# Mutating a minibinder against a bacterial SinR family protein

The surface this binder covers on its target, a bacterial SinR family protein, consists mainly of two helical stretches and a neighboring loop. One helix offers acidic side chains and accessible backbone, the other is largely polar, and the loop carries an aspartate beside a phenylalanine. The 66-residue minibinder lays its second helix across this patch, while its first helix and N-terminal tail meet the loop.

Target sequence, possibly a single domain of the protein: MSKIFLITYDLKEPGQDYSDLYEAIKGLGDWQHPLESVWMVKVNDFIVAQNIYDTLRPQIDENDLLFIVDITDRNRQGWLSKTVWTWLNKE

Starting binder: EYRASLSELEDILSDLQQRARNVIEAGKSGKISAKEAYKRLIRLRSRINLIKSPIKQQIEYEAQQQ

A model of the two together, with the target as the first chain:
């Protein structure tokens, strides 16, 4: 049993090294990075958006923006790779 | 809705901590590079931090059930 969260951000210093943020996102669970500023992660079903926020917030600066939403079983549509859609629709 | 018990959450934490110790040992013994060990440790730290709040919340919940 798992949930899928969409994670999106606006990082204000584009030349800065954000590799630790990216590794932190990858550590949350099984992941996809379908858009430059958008990640999707599968996590245990007891996880809520606040838990992900608290984990990631320390990895970004005060000026950076971060938004997290549970997209499990929500009506979704987009133009994305077949790999991402297969991953989204599995379980 | 699924609610994890404190025992389940503590088992998950214990496993993640053991994985972190194993990664540290693999880096020290040269089985993996220092760069690879660092990446794996960041990912494990992220997973551990992810469940801290659920553990804390479950401890408080069980204390109130007394």
């Amino acid at each position: 049993m798992s949930k899928i969260f969409l994670i999106t951000y606006d990082l204000k210093e584009p030349g800065q090294d954000y590799s630790d943020l990216y590794e932190a996102i990858k550590g949350l669970g099984d992941w996809q990075h379908p858009l430059e500023s958008v990640w999707m992660v599968k996590v245990n079903d007891f996880i809520v958006a606040q838990n992900i926020y608290d984990t990631l917030r320390p990895q970004i600066d005060e000026n950076d923006l971060l938004f997290i939403v549970d997209i499990t079983d929500r009506n979704r549509q987009g133009w994305l790779s077949k790999t991402v859609w297969t991953w989204l629709n599995k379980e | 809705e699924y609610r994890a018990s404190l025992s389940e959450l503590e088992d998950i934490l214990s496993d993640l901590q053991q994985r972190a110790r194993n990664v540290i040992e693999a880096g020290k013994s040269g089985k993996i590079s220092a760069k690879e060990a660092y990446k794996r440790l960041i990912r494990l730290r992220s997973r551990i931090n992810l469940i801290k709040s659920p553990i804390k919340q479950q401890i408080e919940y069980e204390a109130q059930q007394q």

All structures and binding effects described here come from structure prediction, with no laboratory measurement behind them. Each candidate is made from the current lead and compared with it, beginning with the starting binder. Target residues are always labeled as such, and the rest belong to the binder.

## 1. Positions 45 and 47

Changing R to M at position 45 and R to N at position 47 is predicted to be very damaging. In the second helix, R47 hydrogen bonds to the backbone of target G27 and L28, whereas the shorter asparagine only grazes target L28. Position 45 hardly engages the target either way, so lost reach at 47 is the likelier cause.

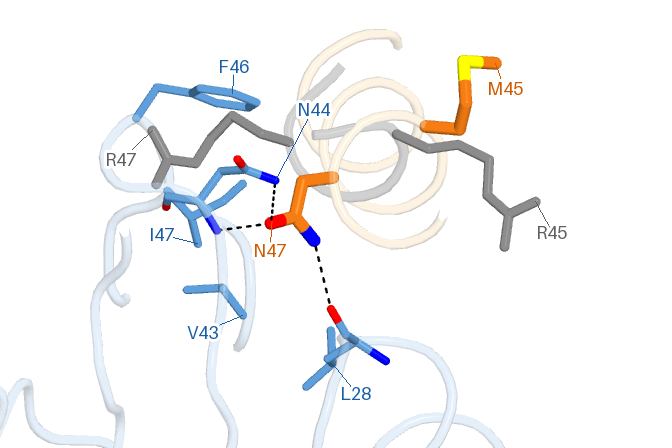
R to N at position 47 and R to M at position 45, with the old binder overlaid on the new pose, old side chains in gray, new ones in orange, and target L28, N44 and F46 among the blue residues. Each close-up shows one of several predicted models, with close polar atoms joined by dashes; the text counts only contacts that most of the models share.

## 2. Positions 42 and 43

With I to V at position 42 and R to K at position 43, the candidate ranks far worse. In the current lead, I42 rests against target D20 and E23, and R43 forms a salt bridge with target E23 while lying along target K26 and G27. Both mutations look conservative, but both shorten a contacting side chain. The model finds no reliable placement for this binder, so its new contacts are unknown.

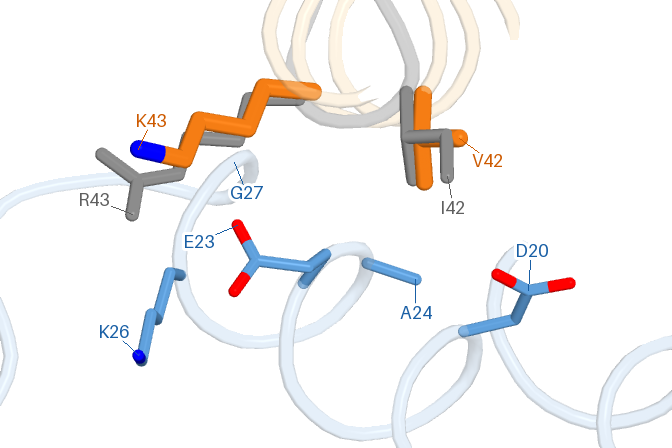
I to V at position 42 and R to K at position 43, near target D20, E23 and K26.

## 3. Positions 9 and 38

Computed binding goes down with L to F at position 9 and Y to G at position 38. F9, in the first helix, still touches target F46, but A4 and I12 no longer do. Glycine gives up the hydrogen bond from Y38 to target D20 and is also a poor helix former. Either mutation could be responsible.

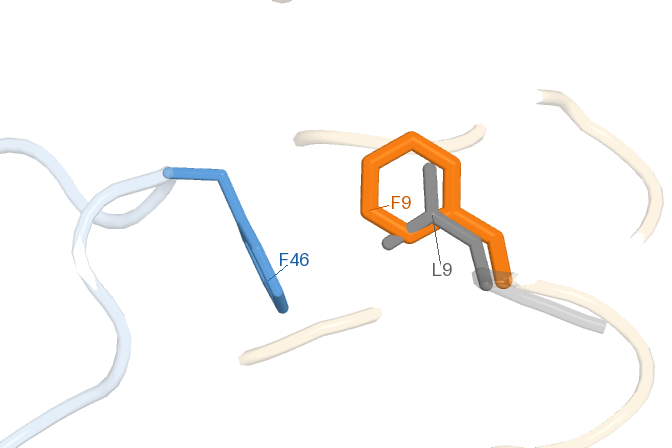
L to F at position 9, beside target F46.

## 4. Positions 43 and 47

The candidate with R to Q at position 43 and R to L at position 47 is expected to be a much weaker binder. No dependable pose emerges, leaving only chemistry to reason from. Glutamine lacks the charge for a salt bridge to target E23, and a leucine side chain cannot hydrogen bond to the target backbone.

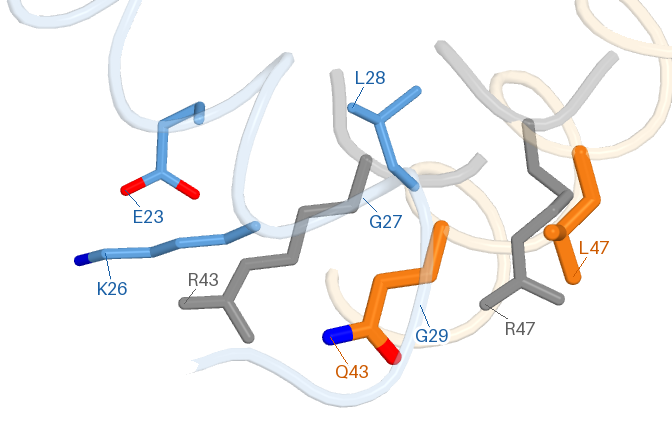
R to Q at position 43 and R to L at position 47, with target E23, G27 and L28.

## 5. Positions 43 and 49

Mutating R to S at position 43 and N to S at position 49 sends computed binding sharply down. Both serines find hydrogen bonds, S43 to the backbone of target E23 and S49 to target T55. However, the arginine's salt bridge and broad contact disappear, and I42 comes off target D20. The new bonds apparently cannot make up for that.

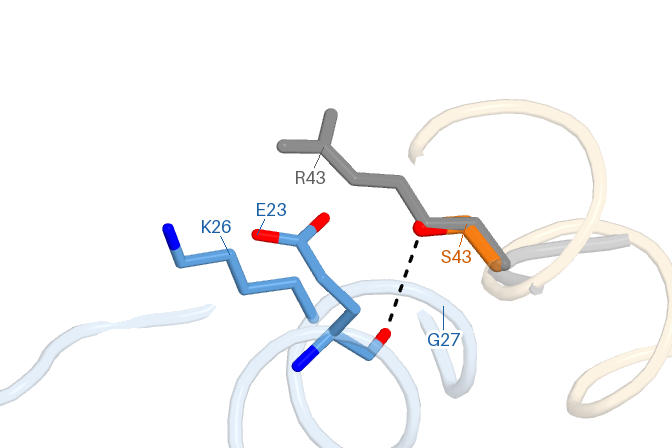
R to S at position 43, with target E23, K26 and G27.

## 6. Positions 43 and 50

Pairing R to H at position 43 with L to N at position 50 is predicted to be severely damaging. L50 normally nestles among target L28, I47, N51 and I52, a mostly hydrophobic site that should suit asparagine poorly. Histidine, meanwhile, is shorter than arginine and usually neutral. The pose is too uncertain to check either explanation.

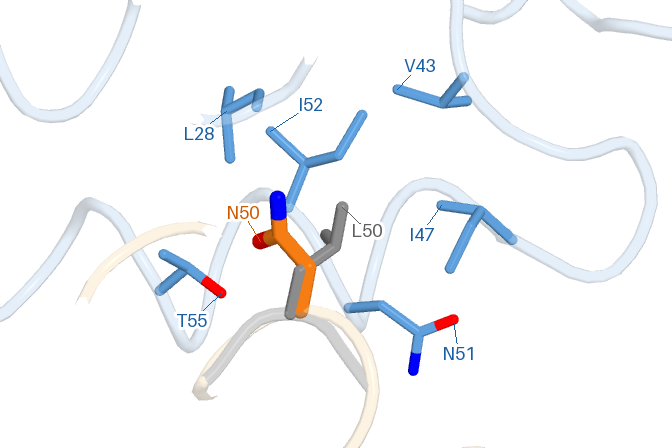
L to N at position 50, overlaid on the earlier pose, among target L28, I47, N51 and I52.

## 7. Positions 1 and 2

Changing E to D at position 1 and Y to R at position 2 is predicted to be advantageous. In the tail, E1 has no lasting partner, but D1 forms a salt bridge with target K3. R2 gives up the tyrosine's contact with target F46, stays against target D45 and adds a salt bridge to it. Matching these charges plausibly secures the tail. This becomes the current lead, and both mutations carry forward.

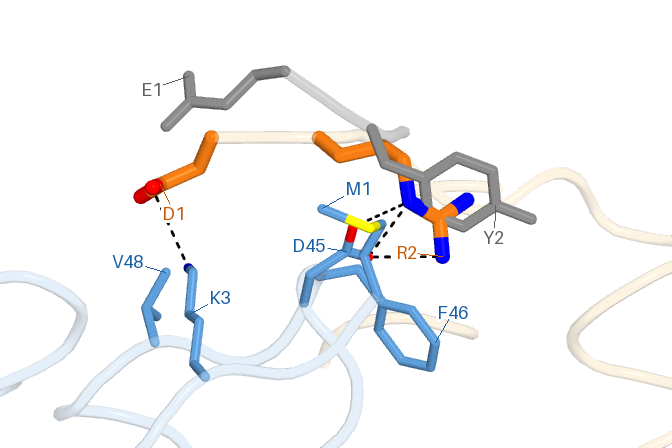
E to D at position 1 and Y to R at position 2, near target K3, D45 and F46.

## 8. Positions 46 and 50

With S to A at position 46 and L to F at position 50, the design ranks far worse. The binder adopts a different pose, in which position 46 leaves target A24 and G27 for target T55 and P58. F50 retains target L28 and I47 but loses target N51 and I52. The ring may be too bulky to sit as leucine does.

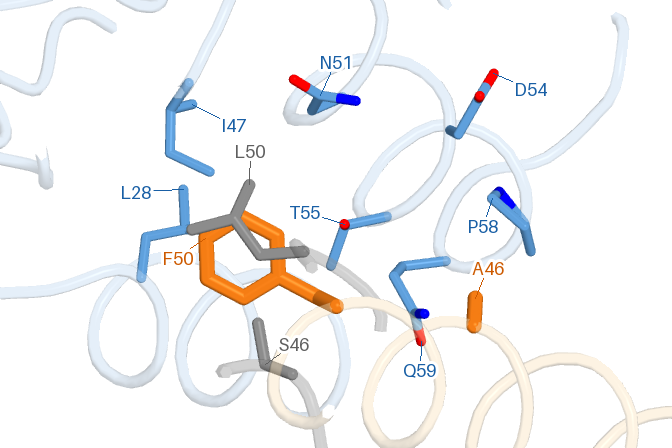
S to A at position 46 and L to F at position 50, with target L28, I47, T55 and P58.

## 9. Positions 46 and 47

Computed binding goes up with S to A at position 46 and R to K at position 47. Alanine loses the serine's hydrogen bond but stays against target A24. Lysine keeps a hydrogen bond to the backbone of target L28, drops the one to target G27 and reaches target N44. Since A46 also appears in candidate 8, the drop there more likely reflects F50 or that particular pairing. A46 and K47 join the current lead.

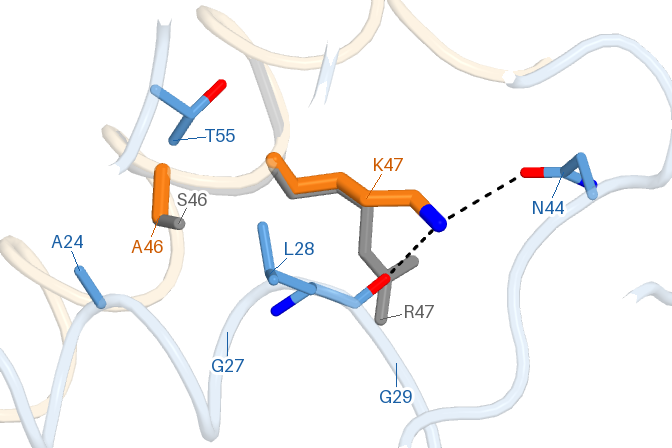
S to A at position 46 and R to K at position 47, with target A24, L28 and N44.

## 10. Positions 12 and 50

Introducing I to Y at position 12 and L to F at position 50 is expected to give a much weaker binder. Locally things look attractive: Y12 hydrogen bonds to target N44, and F50 extends to target V43. Farther along the second helix, though, Y38 loses its hydrogen bond to target D20 and K39 leaves target E23. Extra bulk in one place may pry the interface apart in another.

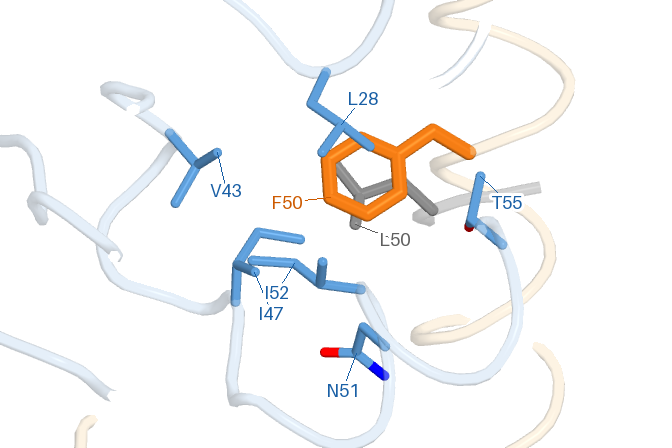
L to F at position 50, among target L28, V43, I47 and I52.

## 11. Positions 2 and 54

The pair R to M at position 2 and P to A at position 54 is predicted to be tolerated, with little net change. Methionine touches target D45 without a salt bridge. A54 stays on target F46, and neighboring S53 gains hydrogen bonds to target N51 and D54, while K47 loses its bond to target N44. Gains and losses may cancel, and the current lead stays.

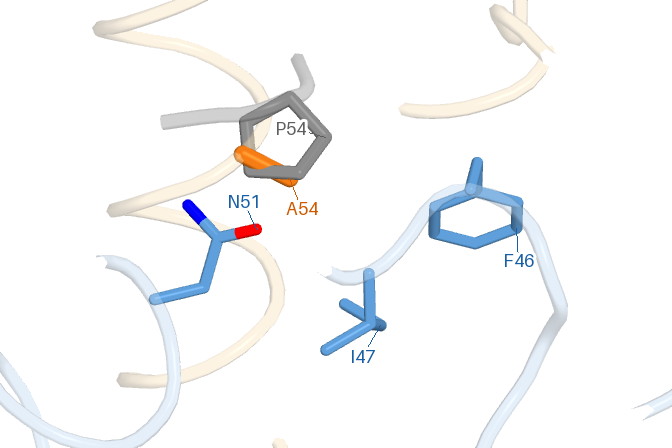
P to A at position 54, near target F46, I47 and N51.

## 12. Positions 39 and 43

This candidate carries K to N at position 39 and R to Y at position 43, and it ranks worse. N39 still meets target E23. Tyrosine covers target K26 and G27 as arginine does, but loses the contact and salt bridge with target E23. Shape alone seems an incomplete substitute, although removing the charge at 39 could also contribute.

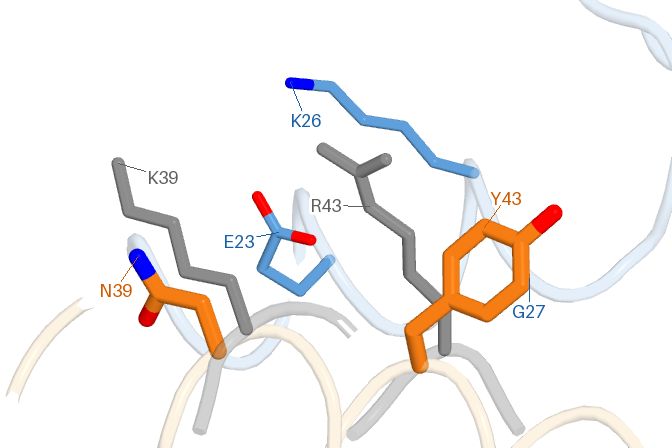
K to N at position 39 and R to Y at position 43, with target E23, K26 and G27.

## 13. Positions 2 and 46

Two reversions, R to Y at position 2 and A to S at position 46, lower computed binding steeply. Serine regains its hydrogen bond to the backbone of target A24, but K47 loses its own to target L28. In the tail, the salt bridges to target D45 and K3 both vanish, even though D1 is unchanged. Restoring old residues can disturb the contacts of newer neighbors.

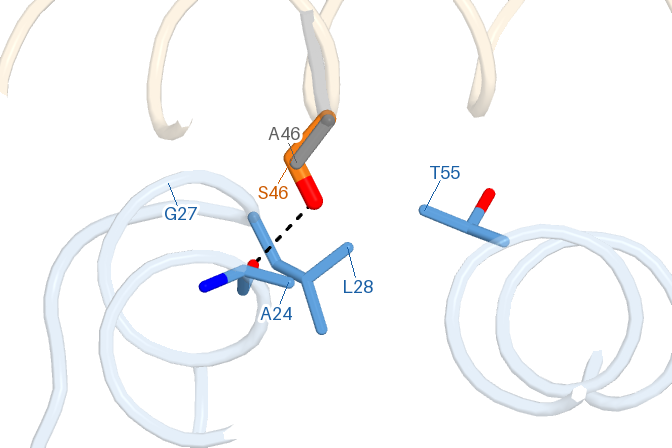
A to S at position 46, near target A24, G27 and L28.

## 14. Positions 4 and 54

Mutating A to M at position 4 and P to L at position 54 is predicted to be highly damaging. Both original residues are compact and touch target F46, so larger ones may crowd that ring. This remains a guess, because the model cannot settle on how the candidate docks.

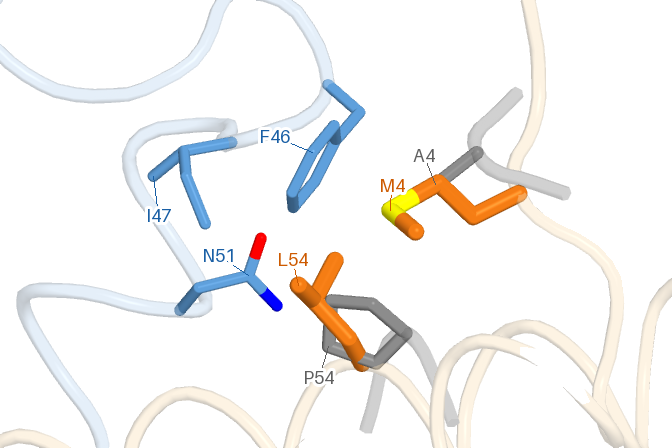
A to M at position 4 and P to L at position 54, with target F46, I47 and N51.

## 15. Positions 22 and 38

With N to D at position 22 and Y to R at position 38, the candidate ranks about the same. Position 22, in the first helix, makes no persistent target contact in either form. R38 replaces the tyrosine's hydrogen bond and packing at target D20 with a salt bridge, apparently an even trade here. Neither mutation is adopted from this candidate.

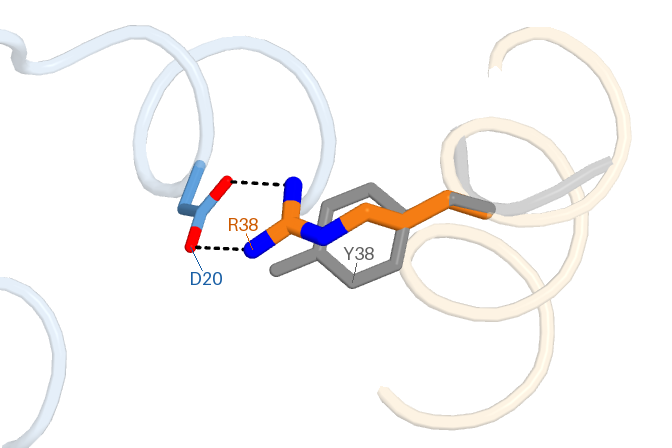
Y to R at position 38, beside target D20.

## 16. Positions 46 and 47

A much weaker binder is expected from A to F at position 46 and K to Q at position 47. The new ring spreads over target E23, A24, T55 and Q59, and glutamine bonds to the backbone of target G27 in place of target L28. Meanwhile, Y38 loses its hydrogen bond to target D20, and I42 and R43 lose their packing against target E23. The ring may act as a wedge under the helix.

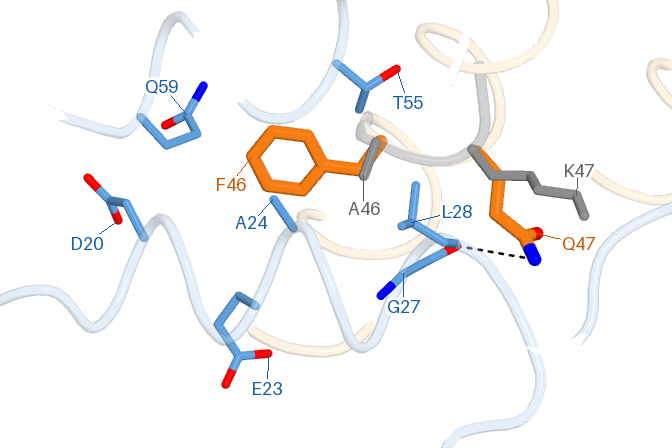
A to F at position 46 and K to Q at position 47, with target E23, A24, G27, T55 and Q59.

## 17. Positions 2 and 12

Computed binding falls a long way with R to E at position 2 and I to K at position 12. E2 only brushes target M1 and the like-charged target D45, and the tail's salt bridges are gone. K12 abandons target F46 and scarcely reaches target N44. Charge repulsion and lost hydrophobic contact are both plausible causes.

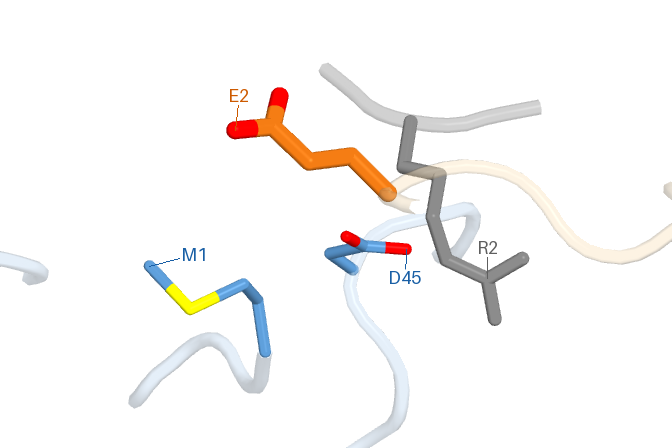
R to E at position 2, with the old binder overlaid on the new pose, near target M1 and D45.

## 18. Positions 4 and 38

Combining A to P at position 4 with Y to R at position 38 leaves computed binding essentially unchanged. Proline is compact and maintains the tail's contact with target F46, while R38 again pairs with target D20. A few contacts fade elsewhere, including the bond from K47 to target N44. The current lead is retained.

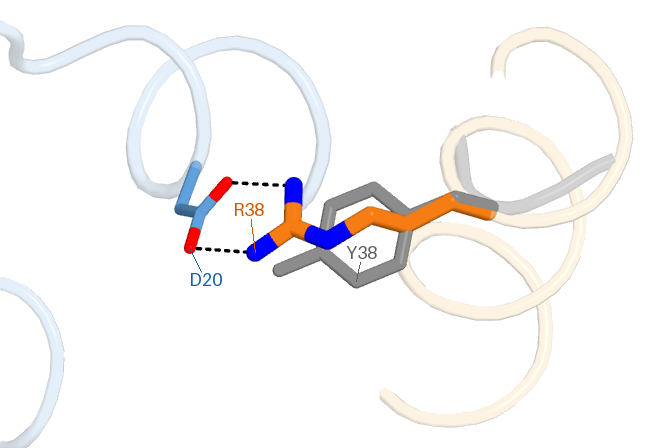
Y to R at position 38, shown with target D20.

## 19. Positions 38 and 54

The candidate with Y to R at position 38 and P to A at position 54 is expected to be a stronger binder. R38 forms its salt bridge with target D20, and A54 keeps contact with target F46. In addition, I42 reaches target A24, K47 settles against target L28, and S53 hydrogen bonds to target N51. Removing proline may let the helix sit more regularly. Each mutation has appeared in other pairings with no net gain, so neither earns the credit alone. Both enter the current lead.

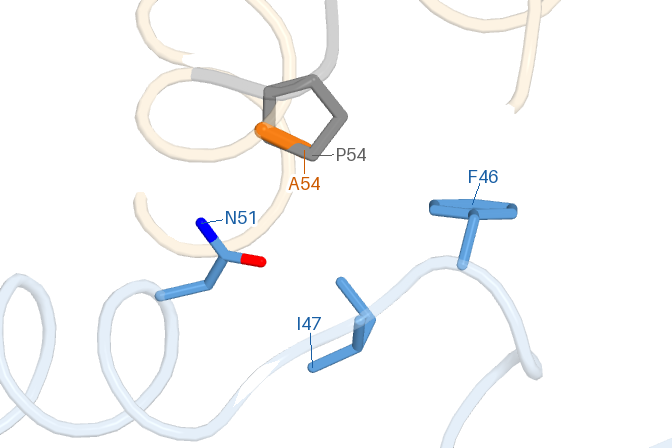
P to A at position 54, shown with target F46, I47 and N51.

## What this target wants from a binder

Candidate 19 is the best design overall and ranks far better than the start. It carries D1 and R2 from candidate 7, A46 and K47 from candidate 9, and its own R38 and A54.

Final binder: DRRASLSELEDILSDLQQRARNVIEAGKSGKISAKEARKRLIRLRAKINLIKSAIKQQIEYEAQQQ

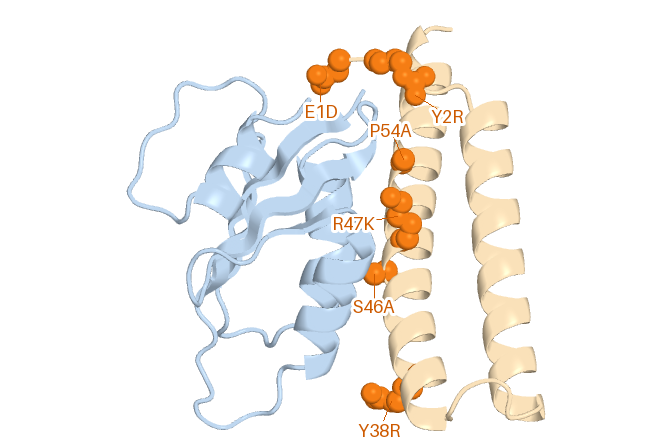
The whole final complex, with the target in pale blue, the binder in pale orange and the side chains that differ from the start as orange spheres.

Because mutations come in pairs, preferences at single positions are inferences. The predictions favor complementary charges at both ends of the interface: D1 and R2 opposite target K3 and D45, and R43 opposite target E23, with I42 packed alongside. Every candidate that replaces R43 ranks worse, even with lysine. Position 38 suits a side chain long enough to bond with target D20, either tyrosine or arginine.

In the middle, the predictions favor a small residue at 46 against target A24, a long basic one at 47 that reaches the backbone of target L28, and leucine at 50 in the hydrophobic site. Around target F46, they favor aliphatic L9, I12 and I51, with compact residues at 4 and 54. Alanine at 54 also comes with hydrogen bonding from S53 to target N51.

The changes to avoid, by these predictions, are aromatic bulk at 46 or 50, neutral replacements at 47, polar residues at 12 or 50, an acid at 2, glycine at 38, and enlarging 4 and 54 together. Several candidates gain local contacts and still rank far worse, so judge each mutation by what happens across the whole interface.